The target is a bacterial protein containing a thioredoxin-like fold, and the sequence used here may be a single domain of it. The site is a short helix and the loops around it, where exposed hydrophobic side chains lie next to acidic ones.

Target sequence: MLTIKILGPGCPNCRQLEQLTLKAVDELGVEAEVSKLTDPLQCVEHEVMATPGLVIDDKTVCSGRVPSLSELKDLINAAFVAR

Starting minibinder, 94 residues: SDQLARVRRIFQRIQQGDDAEAHRLAYRLVKENGLSRREAIELIKEFIRRYMRENGVAIGDESEPARRFLRRLWPIQQKLFIAFFDAVEAVRNQ

Computed backbone of the complex, before any changes:
Amino acid sequence: MLTIKILGPGCPNCRQLEQLTLKAVDELGVEAEVSKLTDPLQCVEHEVMATPGLVIDDKTVCSGRVPSLSELKDLINAAFVAR
Amino acid sequence: SDQLARVRRIFQRIQQGDDAEAHRLAYRLVKENGLSRREAIELIKEFIRRYMRENGVAIGDESEPARRFLRRLWPIQQKLFIAFFDAVEAVRNQ
Repeated sequence: MLTIKILGPGCPNCRQLEQLTLKAVDELGVEAEVSKLTDPLQCVEHEVMATPGLVIDDKTVCSGRVPSLSELKDLINAAFVAR
Repeated sequence: SDQLARVRRIFQRIQQGDDAEAHRLAYRLVKENGLSRREAIELIKEFIRRYMRENGVAIGDESEPARRFLRRLWPIQQKLFIAFFDAVEAVRNQ
């Protein structure tokens, strides 16, 4: 099961990233736990220099932008295969 | 500690909109102390933890005053993080 964390203060882009990530997980049919983290210490720990941050299995794969649905599927698939 | 007091000065410069001075102060702190990337992360985390405690905000506090505080804190701490990471990279490239 993949662990997907969305890091940010809950801004519109953070909400958009969450929505697209849930859609990507659903369309791929992968087993994943998606959570939002608003704790600023977690941003520092994961070296997220701009919000929103996307962390999959403890690896920051994107920050400071909202990837397309297609790019999100690619990022999630890459993490699943690397397991 | 002296390092935490210096981080507070950097934080205050960011609050005042003086990002250039914040970057200079971060560079000096990193260079003078030979801070690694991991050490900078831990120093920033300790400062933020203290700052939250000083303002009466605990990790996981979901009250509206805490949420307002965190929304204001988040962009400032990002600038602090950028200043330190730029500093670590600049010292490495000398």

Nothing here is measured experimentally: structures and binding effects are both computational predictions.

The binder meets the site mainly through helices 3 and 4. On helix 3, Arg37 forms a salt bridge with target Glu47, while Arg38 and Lys45 pair with target Glu45. On helix 4, Trp74 sits against target Pro9, Pro40 and Cys43, and Phe81, Ile82 and Phe85 gather around target Met49. Each round alters the reference, meaning the best design so far, and is compared with it. Changes carry forward only when they improve on the reference.

In round 1, Arg71Met is predicted to keep binding steady. The arginine, on helix 4, has no lasting contact with the target. Methionine rests against target Pro9, and binder Ile48 picks up target Pro40, but these added nonpolar contacts bring no clear advantage.

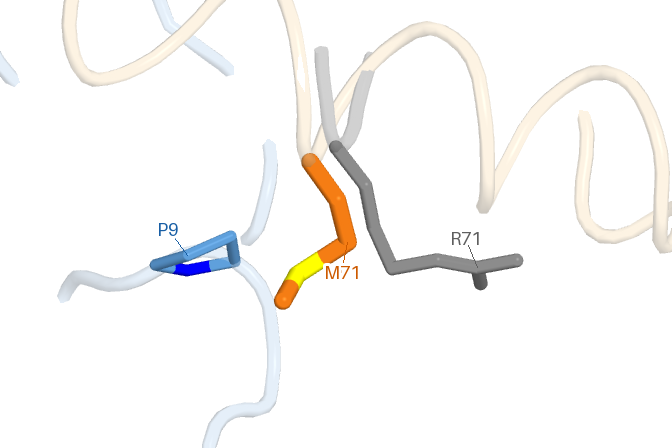
Arg71Met beside target Pro9, with the old side chain in gray, the new one in orange and the target in blue. Only one of the repeated predictions is pictured each time, with dashes for its possible hydrogen bonds; some don't hold up in repeat predictions, and the text doesn't count them.

Under Ile41Tyr/Lys45Arg in round 2, predicted binding is far worse. In the reference, binder Ile41 lies against target Glu47, and Lys45 covers target Leu41 and Val44 while pairing with Glu45. The variant cannot be placed reliably on the target. Larger side chains may crowd this face of helix 3, though the pair does not show which change is responsible.

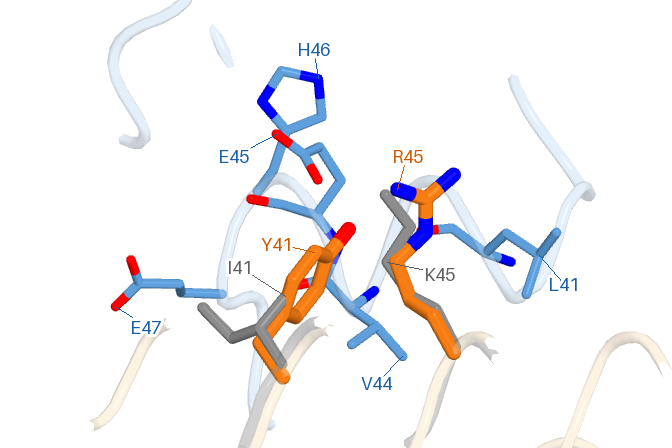
Ile41Tyr/Lys45Arg overlaid on the reference pose, with target Leu41 and Val44 through Glu47.

Applied in round 3, Ile59Glu is predicted to be neutral for binding. This loop isoleucine touches target Asp39 and Leu41. Glutamate keeps the Leu41 contact but brings a negative charge close to Asp39, which a loop open to solvent may be able to tolerate.

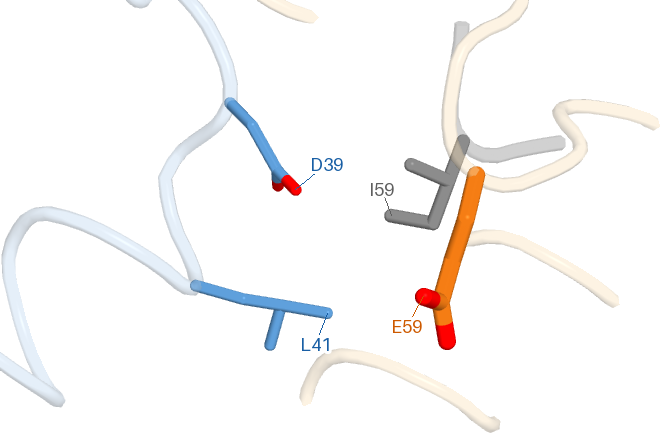
Ile59Glu with target Asp39 and Leu41.

In round 4, Gln78Leu leaves computed binding about where it was. On helix 4, a hydrogen bond to the backbone of target Met49 gives way to nonpolar packing against the same residue, and binder Ile48 reaches target Pro40. The loss and gains may roughly cancel.

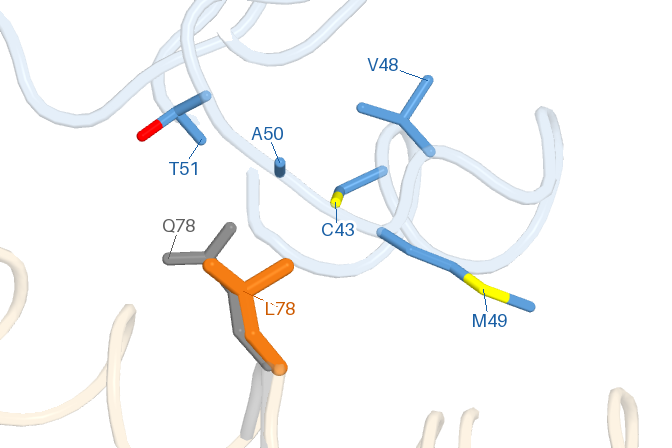
Gln78Leu with target Cys43 and Val48 through Thr51.

Under Ile41Arg in round 5, modelled binding is essentially unaffected. Where isoleucine only leans on target Glu47, arginine forms a salt bridge with it and also touches target Val44 and Glu45. The cost of stripping water from the charges may offset the new pairing.

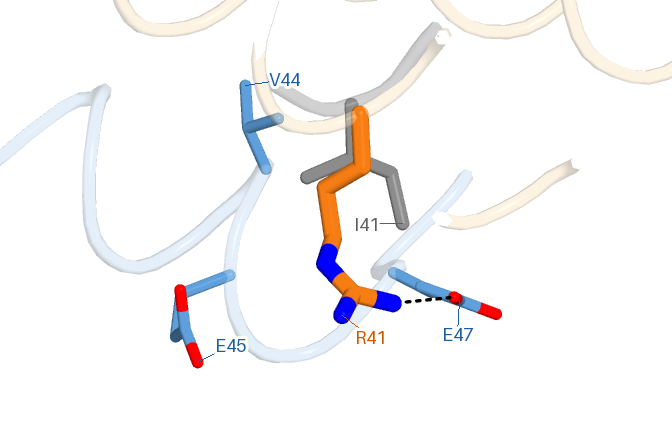
Ile41Arg with target Val44, Glu45 and Glu47.

Arg49Lys, in round 6's neighbour on helix 3, is taken up separately; in round 6 itself, Arg71Lys is predicted to be neutral. Unlike the arginine, lysine settles against target Pro9, while binder Ile48 and Leu73 gain contact with target Pro40. As with methionine, reaching Pro9 from this position seems to count for little.

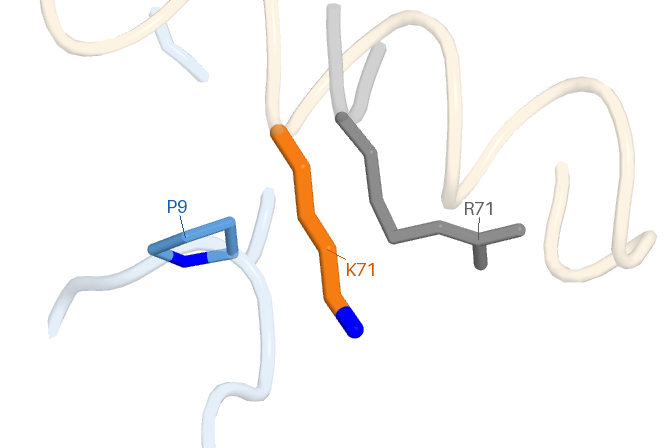
Arg71Lys beside target Pro9.

In round 7, Arg49Lys keeps predicted binding steady. The helix 3 arginine only grazes target Leu41, whereas lysine lies against it more fully. The charge stays the same, and the closer fit makes no evident difference.

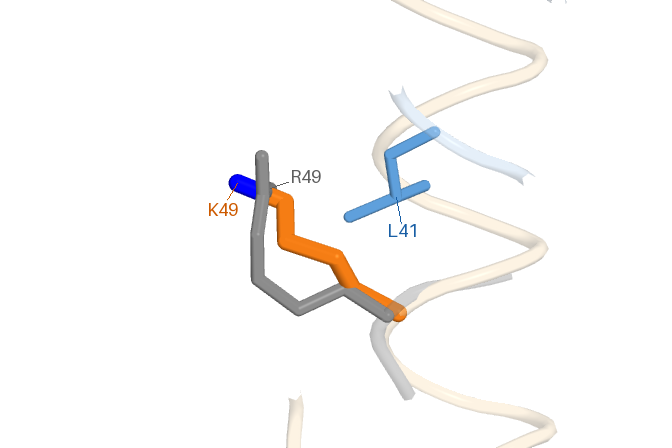
Arg49Lys beside target Leu41.

Under Lys45Tyr in round 8, binding is predicted to be far worse. Lysine suits this spot because its carbon chain lies across target Leu41 and Val44 while its charged tip meets Glu45. Tyrosine cannot form that salt bridge, and its ring may not fit. With no dependable pose for the variant, this explanation is an inference.

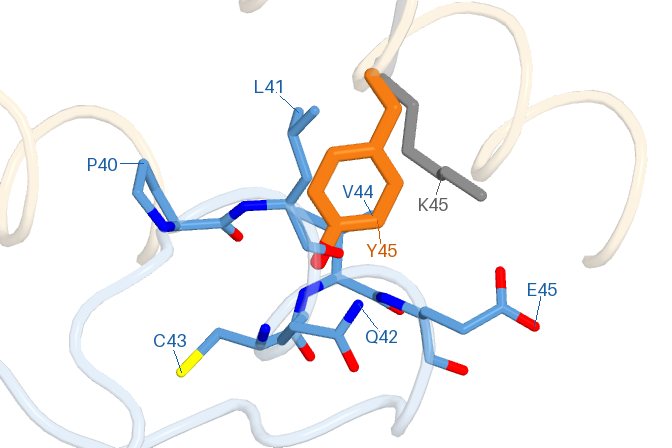
Lys45Tyr overlaid on the reference pose, with target Pro40 through Glu45.

Applied in round 9, Trp74Tyr/Gln78Gly is predicted to benefit binding, and the variant becomes the reference. Tyrosine keeps tryptophan's contacts with target Gly8, Pro9, Pro40, Cys43 and Thr51, drops Asp39, and hydrogen bonds to the backbone of Thr38. Glycine gives up the bond to target Met49 and hardly reaches it.

Elsewhere, binder Arg49 now rests on target Leu41, Leu73 meets target Pro40, and Gln77 hydrogen bonds to that proline's backbone. Two smaller residues may let helix 4 seat more closely, but neither change can be credited alone.

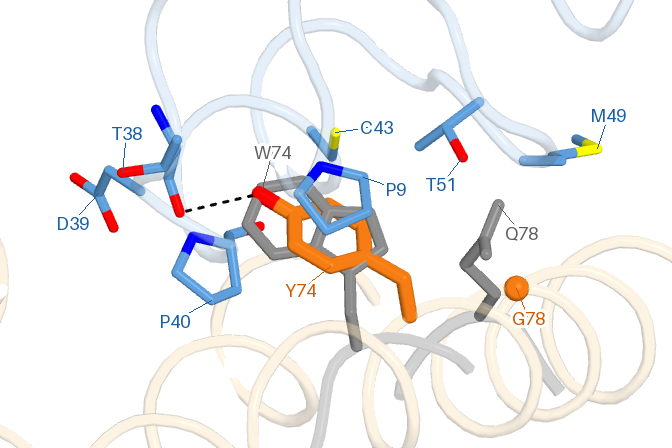
Trp74Tyr/Gln78Gly with target Pro9, Thr38, Pro40, Cys43, Met49 and Thr51.

In round 10, Phe85Arg raises predicted binding and is kept. The helix 4 phenylalanine touches target Glu47 and Met49, while arginine retains only Met49, so the contacts do not explain the gain. A positive charge may suit this acidic region, although no new salt bridge appears.

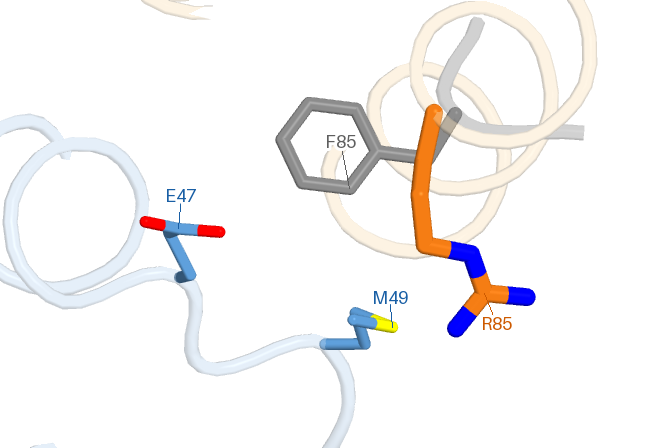
Phe85Arg with target Glu47 and Met49.

Under Phe81Met in round 11, computed binding is better, and the change joins the reference. The phenylalanine, also on helix 4, contacts target Glu47 and Met49 at this stage. Methionine keeps both and adds Val44 and Val48, probably because a flexible chain follows this surface more closely than a rigid ring.

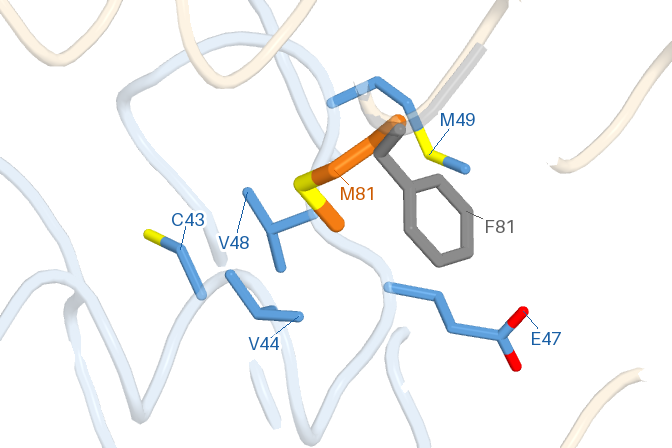
Phe81Met with target Cys43, Val44, Glu47, Val48 and Met49.

Applied in round 12, Gln77Met is expected to be neutral for binding. Both side chains reach from helix 4 to target Pro40 and Val44, but methionine cannot make the hydrogen bond to the Pro40 backbone. Its more hydrophobic surface may compensate.

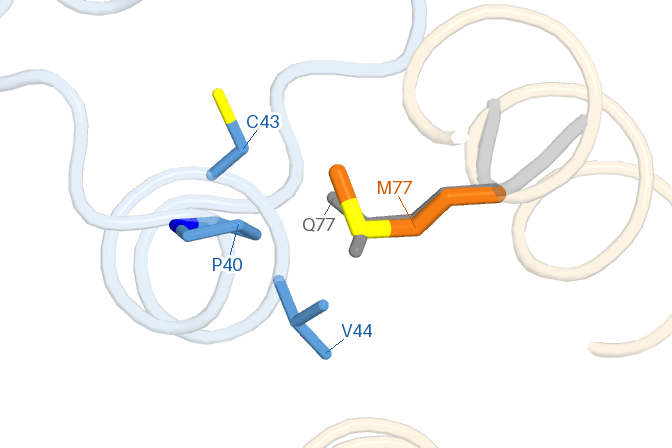
Gln77Met with target Pro40, Cys43 and Val44.

In round 13, His23Arg holds modelled binding steady. The position lies on helix 2, away from the interface, and neither side chain makes a persistent contact with the target.

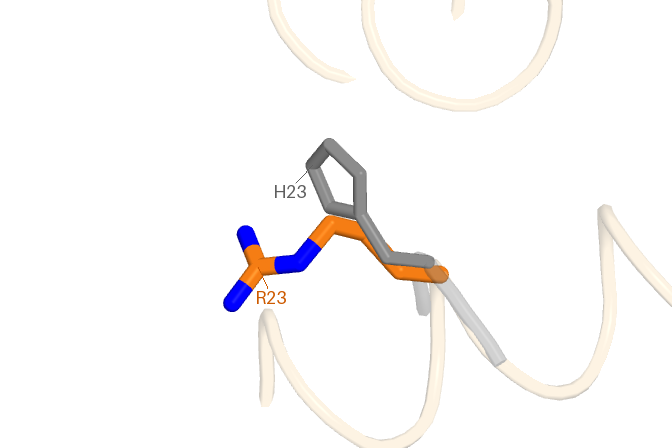
His23Arg, with no target residue near enough to draw.

Under Tyr74Phe in round 14, predicted binding is about the same. Phenylalanine loses the hydrogen bond to target Thr38 but preserves the packing on Gly8, Pro9, Pro40, Cys43 and Thr51. The tyrosine hydroxyl is therefore unlikely to be the main source of the gain in round 9.

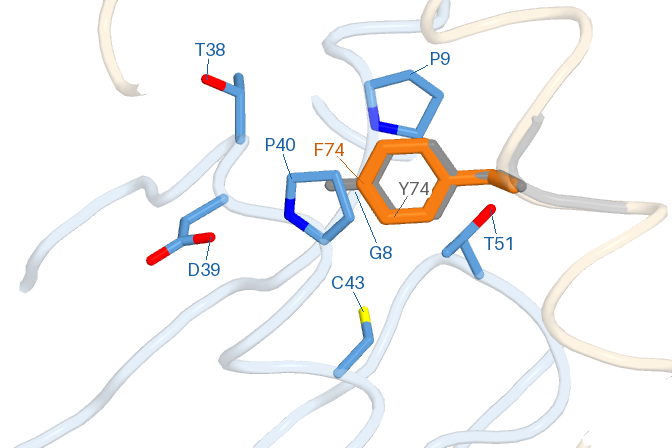
Tyr74Phe with target Gly8, Pro9, Thr38, Pro40, Cys43 and Thr51.

Applied in round 15, Ile44Tyr is predicted to be detrimental to binding. Either residue touches target Val44, but with tyrosine its neighbours on helix 3 lose contacts. Binder Arg38 no longer pairs with target Glu45, Ile41 leaves target Val44, and Lys45 leaves target Leu41. The bulky ring probably props the helix away from the surface.

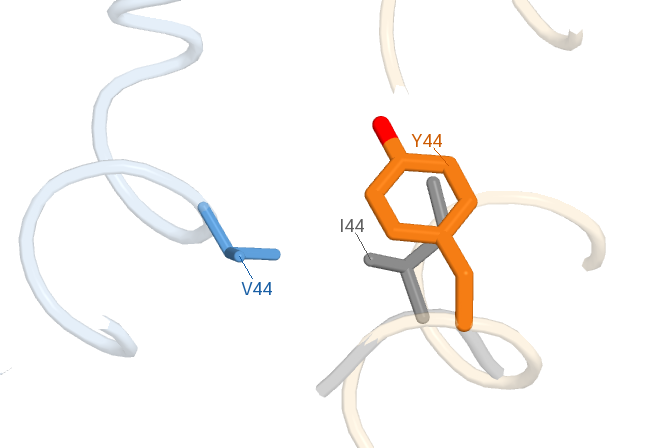
Binder Ile44Tyr beside target Val44.

In round 16, Gln15Lys/Gln77Met keeps computed binding level. Position 15, on helix 1, has no stable target contact before or after. Met77 again stays against target Pro40 and Val44 without the backbone hydrogen bond, consistent with round 12.

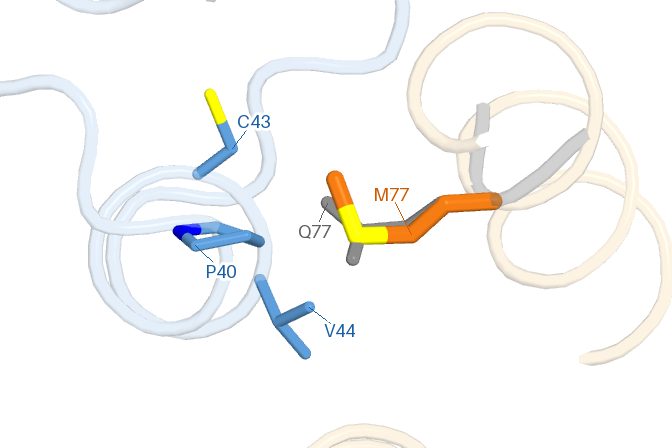
Gln77Met near target Pro40, Cys43 and Val44.

Under Arg71Met/Tyr74Leu in round 17, predicted binding is largely unaffected. Leucine keeps target Pro9 and Pro40 but loses Gly8, Cys43, Thr51 and the bond to Thr38. Met71 lies against target Pro9, which arginine only brushes, while binder Ile48 gains target Pro40 and Ile59 gains target Leu41. These additions may make up for the missing ring, though the two changes are not separated here.

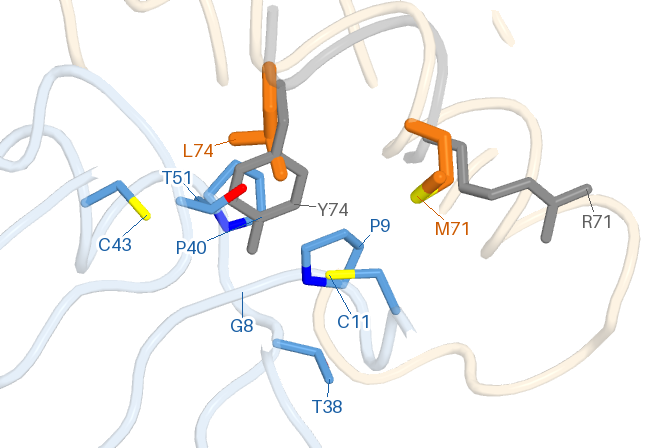
Arg71Met/Tyr74Leu with target Gly8, Pro9, Thr38, Pro40, Cys43 and Thr51.

The best design overall is the reference from round 11, carrying Trp74Tyr/Gln78Gly/Phe81Met/Phe85Arg. Its predicted binding is far better than that of the starting design, and its interface is modelled with confidence.

Final sequence: SDQLARVRRIFQRIQQGDDAEAHRLAYRLVKENGLSRREAIELIKEFIRRYMRENGVAIGDESEPARRFLRRLYPIQGKLMIAFRDAVEAVRNQ

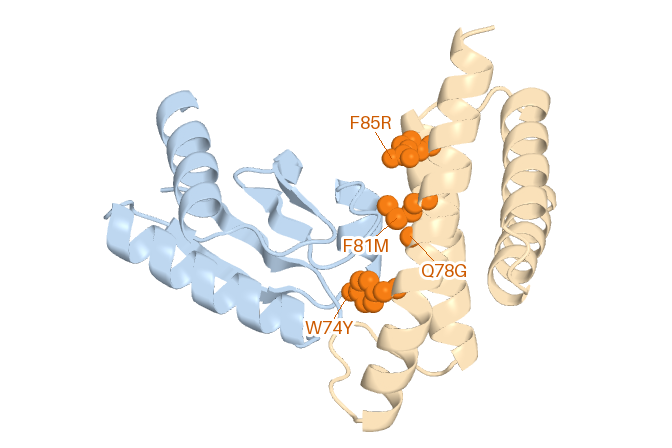
The final complex, with the target in pale blue, the binder in pale orange and side chains that differ from the start as orange spheres.

Against this target, the predictions favor a binder that covers the hydrophobic patch of Pro40, Leu41, Val44 and Met49 and offers positive charges to Glu45 and Glu47. On binder helix 3, that means arginines at 37 and 38, a compact hydrophobic residue such as isoleucine at 44, and lysine at 45 for both packing and charge. Position 41 accepts isoleucine or arginine. Tyrosine at 44 or 45 is best avoided, as is the combination Ile41Tyr/Lys45Arg.

On helix 4, the predictions favor tyrosine or phenylalanine at 74 together with glycine at 78, a flexible methionine at 81, and arginine over phenylalanine at 85. Individual hydrogen bonds to the target's backbone appear replaceable when packing is maintained. Extra contact with target Pro9 from position 71 and the changes tried on helices 1 and 2 offer little predicted benefit.